Interviewer: What chemical problem does this site pose?

Designer: Its helices expose greasy side chains right beside charged ones, so a binder has to cover hydrophobic surface without stranding polar groups. The target is a putative bacterial pterin-4-alpha-carbinolamine dehydratase, and the binder is a nanobody. All structures and binding effects here are inferred by computation, not observed.

Interviewer: The target sequence is: MQTQSARLSDEEIQVRLLGISDWQLERGELQSTFSLASFPQAIFFVDAIAHIAEVEQHHPDIGIAYDKVTLRIATHSAGGITEKDFKLARRVNQLWQVLSAL

The starting nanobody is: DVQLVESGGGLVQPGGSLRLSCAASGRTSSYYIDGWFRQAPGKAREFVVAILSLGSTLDAVSLEGRFTISRDNAKNTVYLQINSLRPEDTAVYYCASIDIDYDPSSGELQLDEYWGQGTLVTVSS

Predicted structure:
């Protein structure tokens, strides 16, 4: 079991980004923007993301602009991107796939 | 494992109302998304409405607010209130749950889907 997350190298980050192509590295953070059909749908999505973040004890910065939700993820204590950031991004994508099928 | 049982379906006239119930048992997750889906004959299953365990709701925009979800936590039961029924609302209605859980054997966060067997709503022609 890996109990610590080390800061990933630039090469390691780029390889992992291939597995989550809807995310990009922006100003040292993993970032993605999701477009919802309505403001209530955006709030619903954010509420679900908040629960996942609490279970994993790793939290994104969340921006809501009407029907768009922007997430930014980094491990500030490590000074960069770690495996925790990619794990959270993957869980957000799993949730998105469930919600987008609605 | 979660088991979901729907009830309350039946034959109604256009313009009428129905309330469907979905009783849940065996839930161990503290966070989940409950919802209703429907499937008309020859059509794909479609989303109707959902509620988070913390109370936020989401409905399908095309249904124009005629469908309302609520939950009674004491009874572990989710309700679907259907108003102003139309012939196109004829379908099998399914309740579903997305349980958001930590899998202790793998250490991964899991989203598990559970589905009821469905209850038929028929709106007379």
């Amino acid at each position: 079991m890996q109990t610590q997350s080390a800061r990933l190298s630039d090469e390691e980050i780029q390889v992992r980004l291939l597995g989550i192509s809807d995310w990009q590295l922006e100003r040292g953070e993993l970032q993605s923007t999701f477009s919802l059909a309505s403001f209530p749908q955006a709030i619903f999505f954010v509420d679900a993301i908040a629960h996942i973040a609490e279970v994993e004890q790793h939290h994104p910065d969340i921006g809501i602009a009407y029907d768009k939700v922007t997430l930014r993820i980094a491990t500030h204590s490590a000074g960069g991107i770690t495996e925790k950031d990619f794990k959270l991004a993957r869980r957000v994508n799993q949730l998105w796939q469930v919600l987008s099928a609605l | 494992d979660v088991q979901l049982v729907e009830s309350g379906g039946g034959l109604v006239q256009p313009g009428g109302s129905l309330r469907l119930s979905c009783a849940a048992s065996g839930r161990t997750s503290s966070y989940y998304i409950d919802g209703w889906f429907r499937q008309a004959p020859g059509k794909a299953r479609e989303f109707v409405v959902a509620i988070l365990s913390l109370g936020s709701t989401l409905d399908a925009v095309s249904l124009e607010g005629r469908f309302t979800i609520s939950r009674d936590n004491a009874k572990n039961t989710v309700y679907l209130q259907i108003n102003s029924l139309r012939p196109e609302d004829t379908a099998v209605y399914y309740c579903a749950s997305i349980d958001i859980d930590y899998d202790p054997s793998s250490g991964e966060l899991q989203l598990d889907e559970y589905w009821g067997q469905g209850t038929l709503v028929t709106v007379s022609s």

Where do they meet?

Designer: Numbering runs sequentially along each chain, not by an antibody scheme. The binder's I33, A50, L52 and L58 gather around target F44, S56 hydrogen-bonds to target D47, and Y31 rests on target H51. In CDR3, I98 meets target V98, while E108 and L109 engage target R91. Framework residues F37 and F47 cover target L102. Each candidate modifies the best design so far, called the template.

Interviewer: What happens with Y31->F/L52->R/E113->D?

Designer: It is a predicted loss. In the template, Y31 in CDR1 lies against target H51, L52 in CDR2 covers target F44, D47 and A48, and E113 in CDR3 has no lasting contact. The candidate has no reliable pose, so its contacts are unknown and the substitutions cannot be separated.

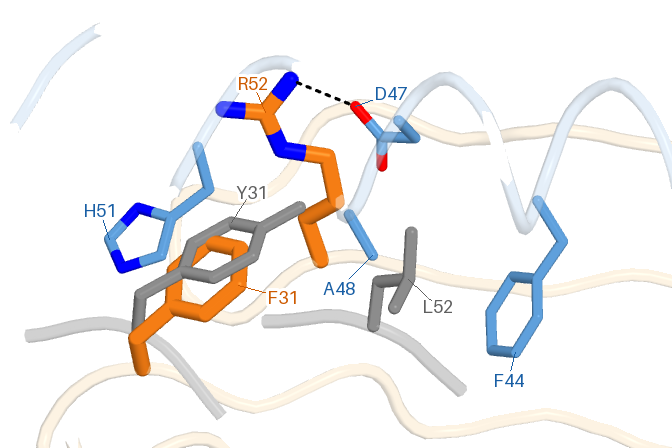
Binder L52->R/Y31->F is shown near target F44, D47, A48 and H51, with old side chains gray, new ones orange and target residues blue. Only one of the repeated predictions is pictured each time, with dashes for its possible hydrogen bonds; the text goes by what most predictions agree on, which may be fewer bonds.

Interviewer: And L52->R/I100->L?

Designer: That is computed to be unfavorable, and its placement is uncertain. I100 in CDR3 has no stable contact to give up. Both candidates share R52, which suggests that a long, charged side chain fits poorly beside target F44, even with the acidic D47 nearby.

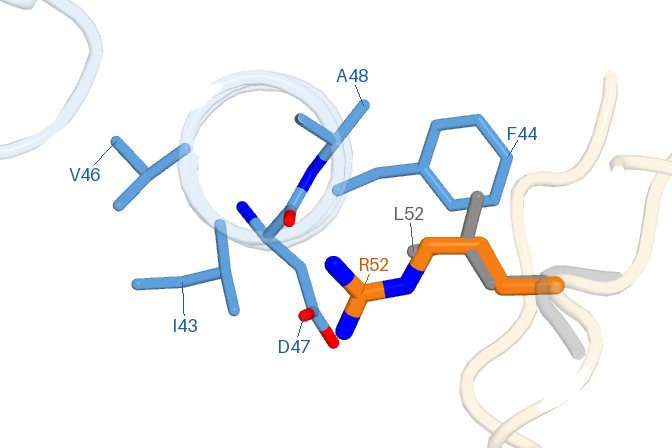
Binder L52->R is laid onto the template's pose beside target I43, F44, V46, D47 and A48.

Interviewer: What about Y31->R/L52->N/S56->R?

Designer: This brings a large predicted gain and becomes the template. N52 stays against target F44 and hydrogen-bonds to D47, which leucine's side chain cannot do. R56 replaces serine's hydrogen bond with a salt bridge to target D47 and also lies along I43. Binder L54 now meets D47 too, while R31 gives up target H51. Better pairing with the aspartate plausibly helps, though no substitution is isolated.

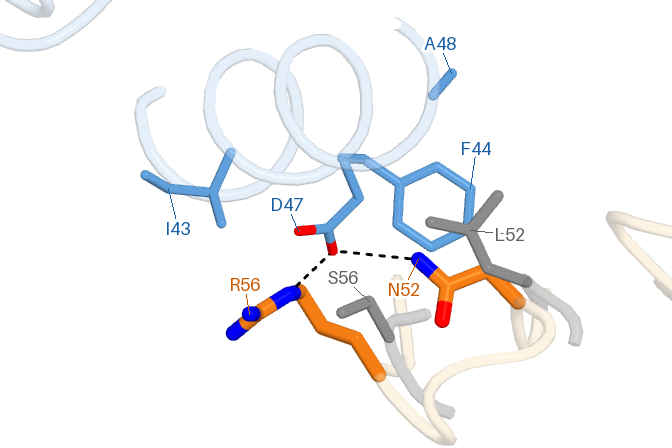
Binder L52->N/S56->R appears with target I43, F44, D47 and A48.

Interviewer: How does N52->H/L111->R fare?

Designer: It is a large predicted loss, with no dependable pose. Histidine may disturb the fit of N52 against target F44 and D47. In CDR3, L111 nestles against target Q94, L95 and V98, a mostly nonpolar patch that probably offers arginine's charge little compensation.

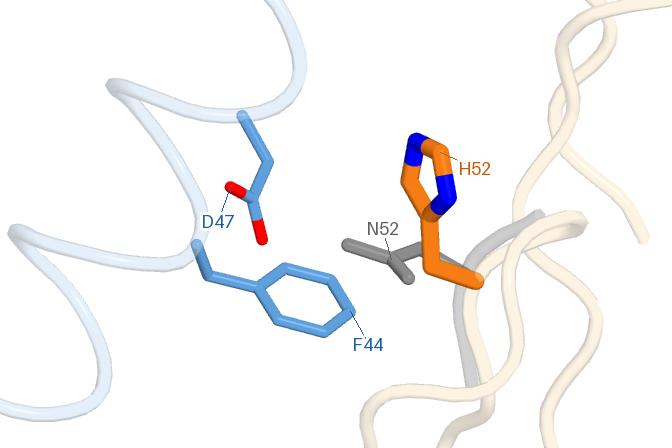
Binder N52->H is overlaid on the template's pose near target F44 and D47.

Interviewer: What does I100->V/L109->Y do?

Designer: The pair is computed to be strongly unfavorable. I100 presses on target H51, whereas the shorter valine only grazes H51, I52 and V55. Y109 keeps target V55 and makes a backbone hydrogen bond with R91, but loses leucine's packing against I52 and R91. Binder E108 picks up target K87, apparently too little to offset the looser fit.

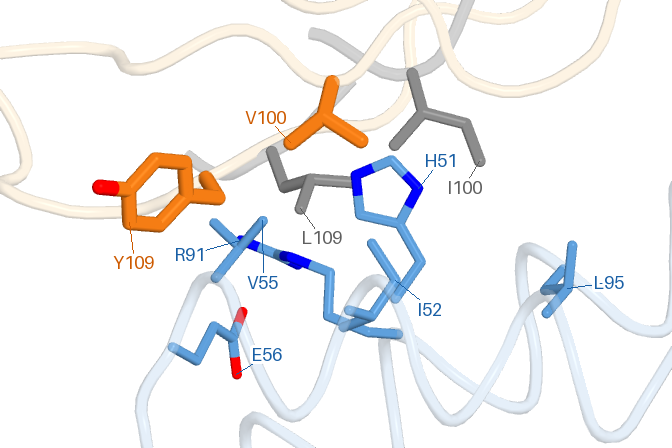
Binder L109->Y/I100->V is drawn with target H51, I52, V55, E56, R91 and L95.

Interviewer: And N52->V/L54->P/T57->L, all in CDR2?

Designer: A large predicted loss follows. Valine cannot reproduce the side-chain hydrogen bond from N52 to target D47, and proline may bend the loop where L54 touches that aspartate. T57 only brushes target F44. Without a trustworthy pose, these explanations remain inferences.

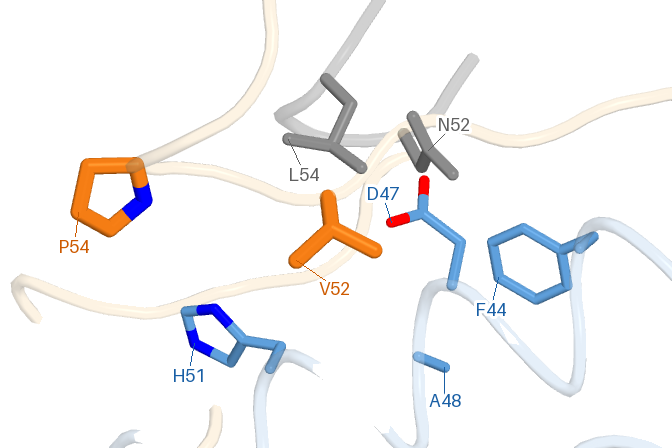
Binder N52->V/L54->P is shown beside target F44, D47, A48 and H51.

Interviewer: What comes of R56->A/L109->I/L111->F?

Designer: It is computed to be very unfavorable, and no clear pose emerges. Alanine cannot form the salt bridge to target D47. The CDR3 leucines fit against target I52, V55 and R91 and against Q94, L95 and V98, respectively. Their replacements remain hydrophobic but change shape, which may also matter.

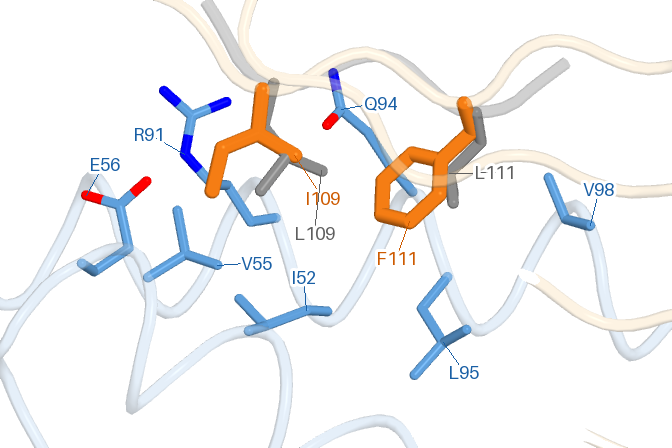
Binder L111->F/L109->I appears with target I52, V55, E56, R91, Q94, L95 and V98.

Interviewer: How about I33->G/N52->Y?

Designer: The predicted loss is large. Both original residues lean on target F44, with I33 reaching from CDR1. Glycine removes a side chain there, while tyrosine puts a bulky ring where a compact amide bonds to target D47. Either could spoil the fit, but the new arrangement is unresolved.

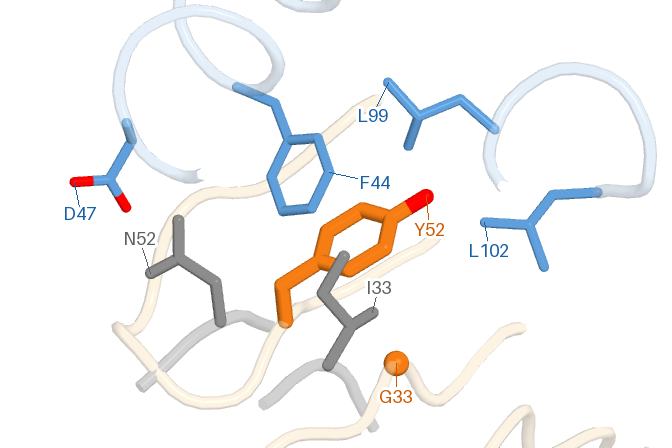
Binder N52->Y/I33->G is drawn near target F44, D47, L99 and L102.

Interviewer: And Y32->R/R56->T/L109->F?

Designer: This is computed to be strongly unfavorable, without a credible pose. Y32 in CDR1 hydrogen-bonds to the target backbone at D47 and A48 and lies against A48 and H51, a role arginine may not fill. Threonine removes the charge facing target D47, and phenylalanine may crowd the leucine's place by target I52.

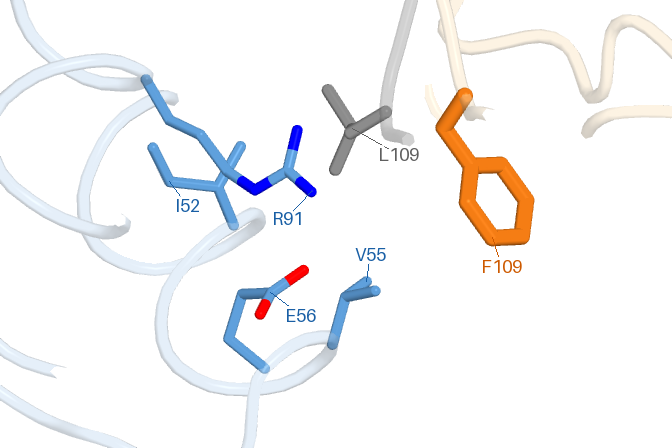
Binder L109->F is laid onto the template's pose beside target I52, V55, E56 and R91.

Interviewer: What does I33->Q/I100->R bring?

Designer: A large predicted loss, with no firm placement on the target. In the template, I33 covers target F44 and I100 rests against target H51. Both replacements put polar groups where hydrocarbon meets a ring, and they may have to shed water without finding a bonding partner in return.

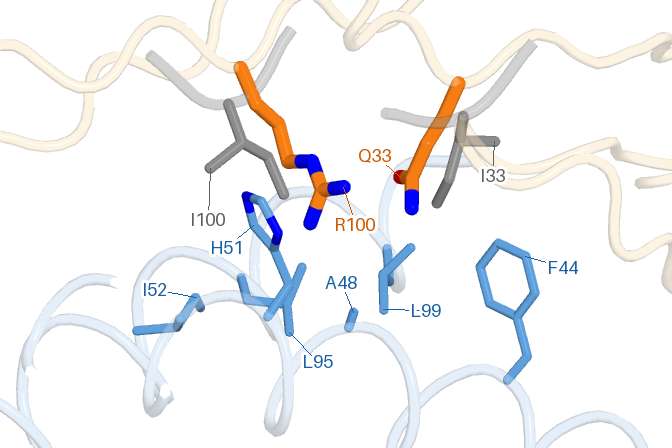
Binder I100->R/I33->Q is shown with target F44, A48, H51, I52, L95 and L99.

Interviewer: What happens with R31->F/L58->P?

Designer: It yields a predicted gain, and both substitutions enter the template. R31 has no persistent partner, whereas F31 spreads across target D47, A48 and H51. In CDR2, P58 retains target Q41 and F44 but gives up P40. The ring's added coverage or a stiffer loop could be responsible. F31 also appears in the first candidate, so a losing combination need not condemn each member.

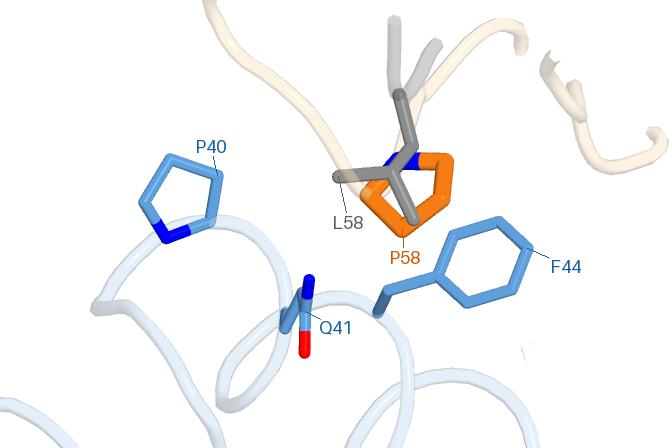
Binder L58->P appears beside target P40, Q41 and F44.

Interviewer: How does R56->G/P58->E fare?

Designer: It is computed to be highly unfavorable, and the binder shifts position. G56 merely skims target P40, giving up arginine's contact with I43 and salt bridge to D47. E58 keeps target Q41 and hydrogen-bonds to S38, but leaves F44. Binder F31, I33 and L54 find new contacts, yet N52 loses its bond to target D47, I100 leaves target H51, and F47 leaves target L102. The original pair seems to help hold the wider interface in register.

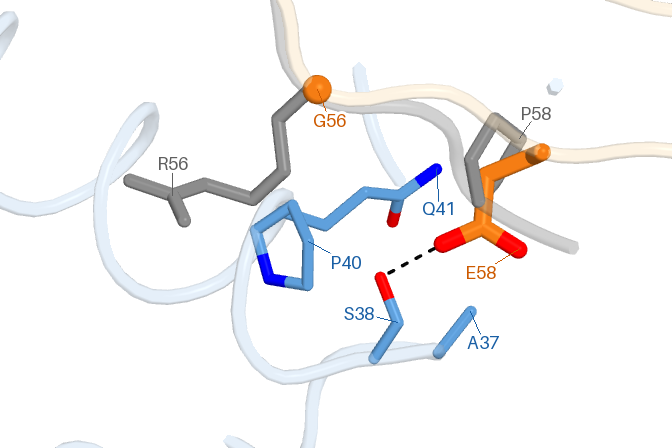
Binder P58->E/R56->G is drawn near target A37, S38, P40 and Q41, with the template laid onto the new pose.

Interviewer: And S30->G/F31->I/L54->I?

Designer: The result is a large predicted loss, and the pose is uncertain. S30 in CDR1 only grazes target H51, though glycine could loosen that loop. Isoleucine at 31 lacks the flat ring that covers target D47, A48 and H51. At 54, it moves the branch closer to the backbone, which may alter the fit against target D47.

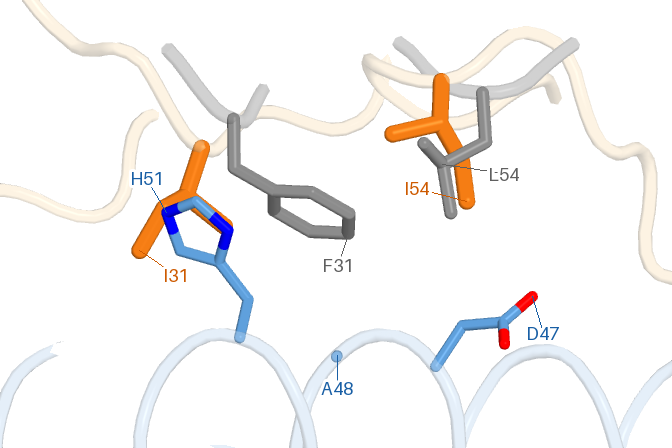
Binder F31->I/L54->I is shown beside target D47, A48 and H51.

Interviewer: What about I33->F/R56->M?

Designer: That is computed to be roughly neutral, so the template stays. F33 keeps target F44 and extends to D47 and A48. M56 gives up target I43 and the salt bridge to D47, only brushing F44. Binder F47 trades target L102 for Q41, A50 gains target F44 and P58 gains target P40, while N52 and L54 lose packing. Added coverage may offset what is lost, so the salt bridge appears dispensable in this setting.

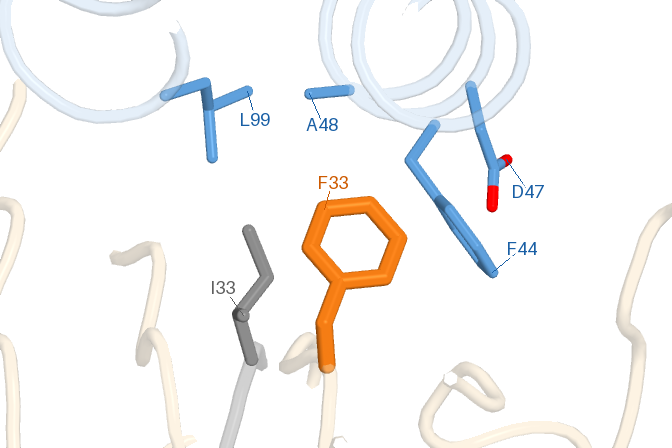
Binder I33->F appears with target F44, D47, A48 and L99.

Interviewer: What comes of I100->L/E113->P?

Designer: The pair is computed to be favorable and joins the template. Where I100 meets only target H51, L100 also reaches A48, I52 and L95, a largely nonpolar patch suited to leucine. Binder Y102 gains a hydrogen bond to target E56 and contact with R91, while I98 lets go of target V98. Neither residue at 113 has a lasting partner, though proline could shape CDR3 indirectly. Fuller packing at 100 is a plausible cause, but it is not isolated.

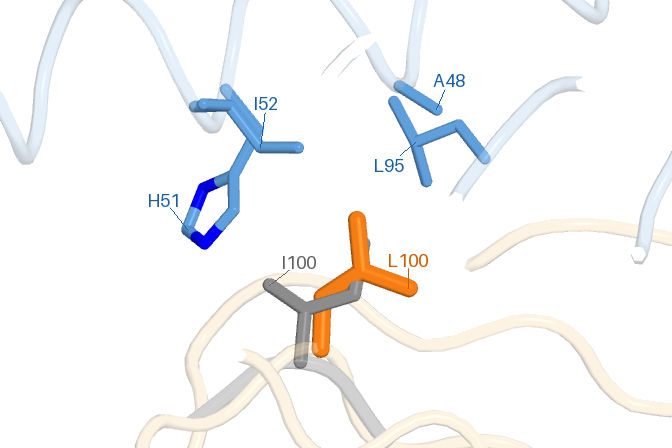
Binder I100->L is drawn with target A48, H51, I52 and L95.

Interviewer: How about I51->W/N52->V/Y102->F?

Designer: This gives a large predicted loss and no reliable pose. Y102 in CDR3 lies against target V55 and R91 and bonds to E56, and phenylalanine lacks its hydroxyl. Valine likewise removes the amide that bonds to target D47. I51 in CDR2 hardly reaches target F44, so a bulky tryptophan might instead disturb the nanobody's own structure.

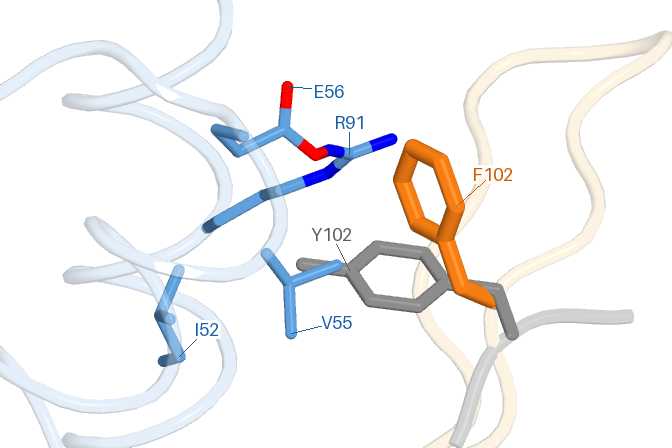
Binder Y102->F is shown near target I52, V55, E56 and R91.

Interviewer: And S29->L/L109->I?

Designer: It is computed to be strongly unfavorable. I109 keeps target I52 and R91 but loses Q94 and L95, and binder L111 also slips off target L95. In CDR1, S29 just skims target H51, and L29 finds no regular partner. Leucine's shape at 109 probably matters, although an effect from position 29 cannot be excluded.

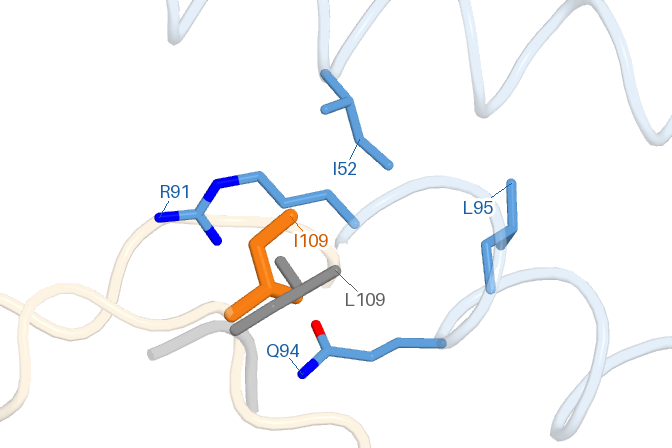
Binder L109->I appears beside target I52, R91, Q94 and L95.

Interviewer: Which design comes out best overall?

Designer: The template carrying Y31->F/L52->N/S56->R/L58->P/I100->L/E113->P. It is a large predicted gain over the start, with a confidently modelled interface.

Its sequence is: DVQLVESGGGLVQPGGSLRLSCAASGRTSSFYIDGWFRQAPGKAREFVVAINSLGRTPDAVSLEGRFTISRDNAKNTVYLQINSLRPEDTAVYYCASIDLDYDPSSGELQLDPYWGQGTLVTVSS

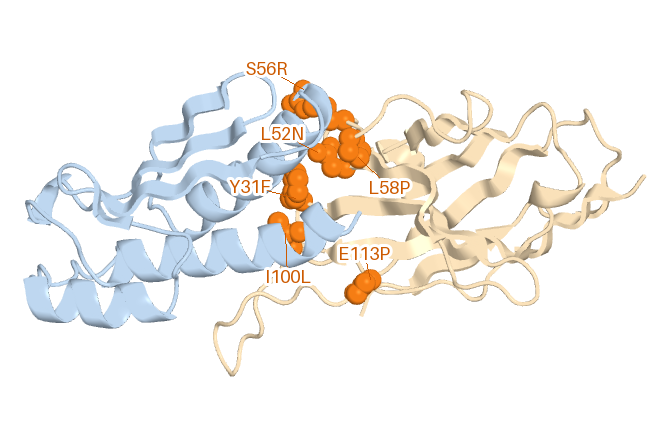
The whole final complex shows the target in pale blue and the binder in pale orange, with side chains that differ from the start as orange spheres.

Interviewer: What does this target want from a binder?

Designer: The predictions favor close hydrophobic coverage with polar partners for the charged residues. Around target F44 and D47, that means a nonpolar side chain at binder position 33, a compact hydrogen-bonding asparagine at 52, leucine at 54 and proline at 58. Arginine at 56 pairs with the aspartate, though methionine is tolerated alongside F33. A phenylalanine at 31 extends the coverage to target H51.

In CDR3, they favor leucines at 100, 109 and 111 over target I52, L95 and V98, with Y102 bonding to target E56 and E108 pairing with target R91. Candidates are computed to fare poorly when they put bulky residues or valine at 52, arginine at 100 or 111, glycine or glutamine at 33, or a ring or isoleucine at 109. Those substitutions all come in combinations, so each warning is an inference, but together they suggest that side-chain shape matters here as well as hydrophobicity.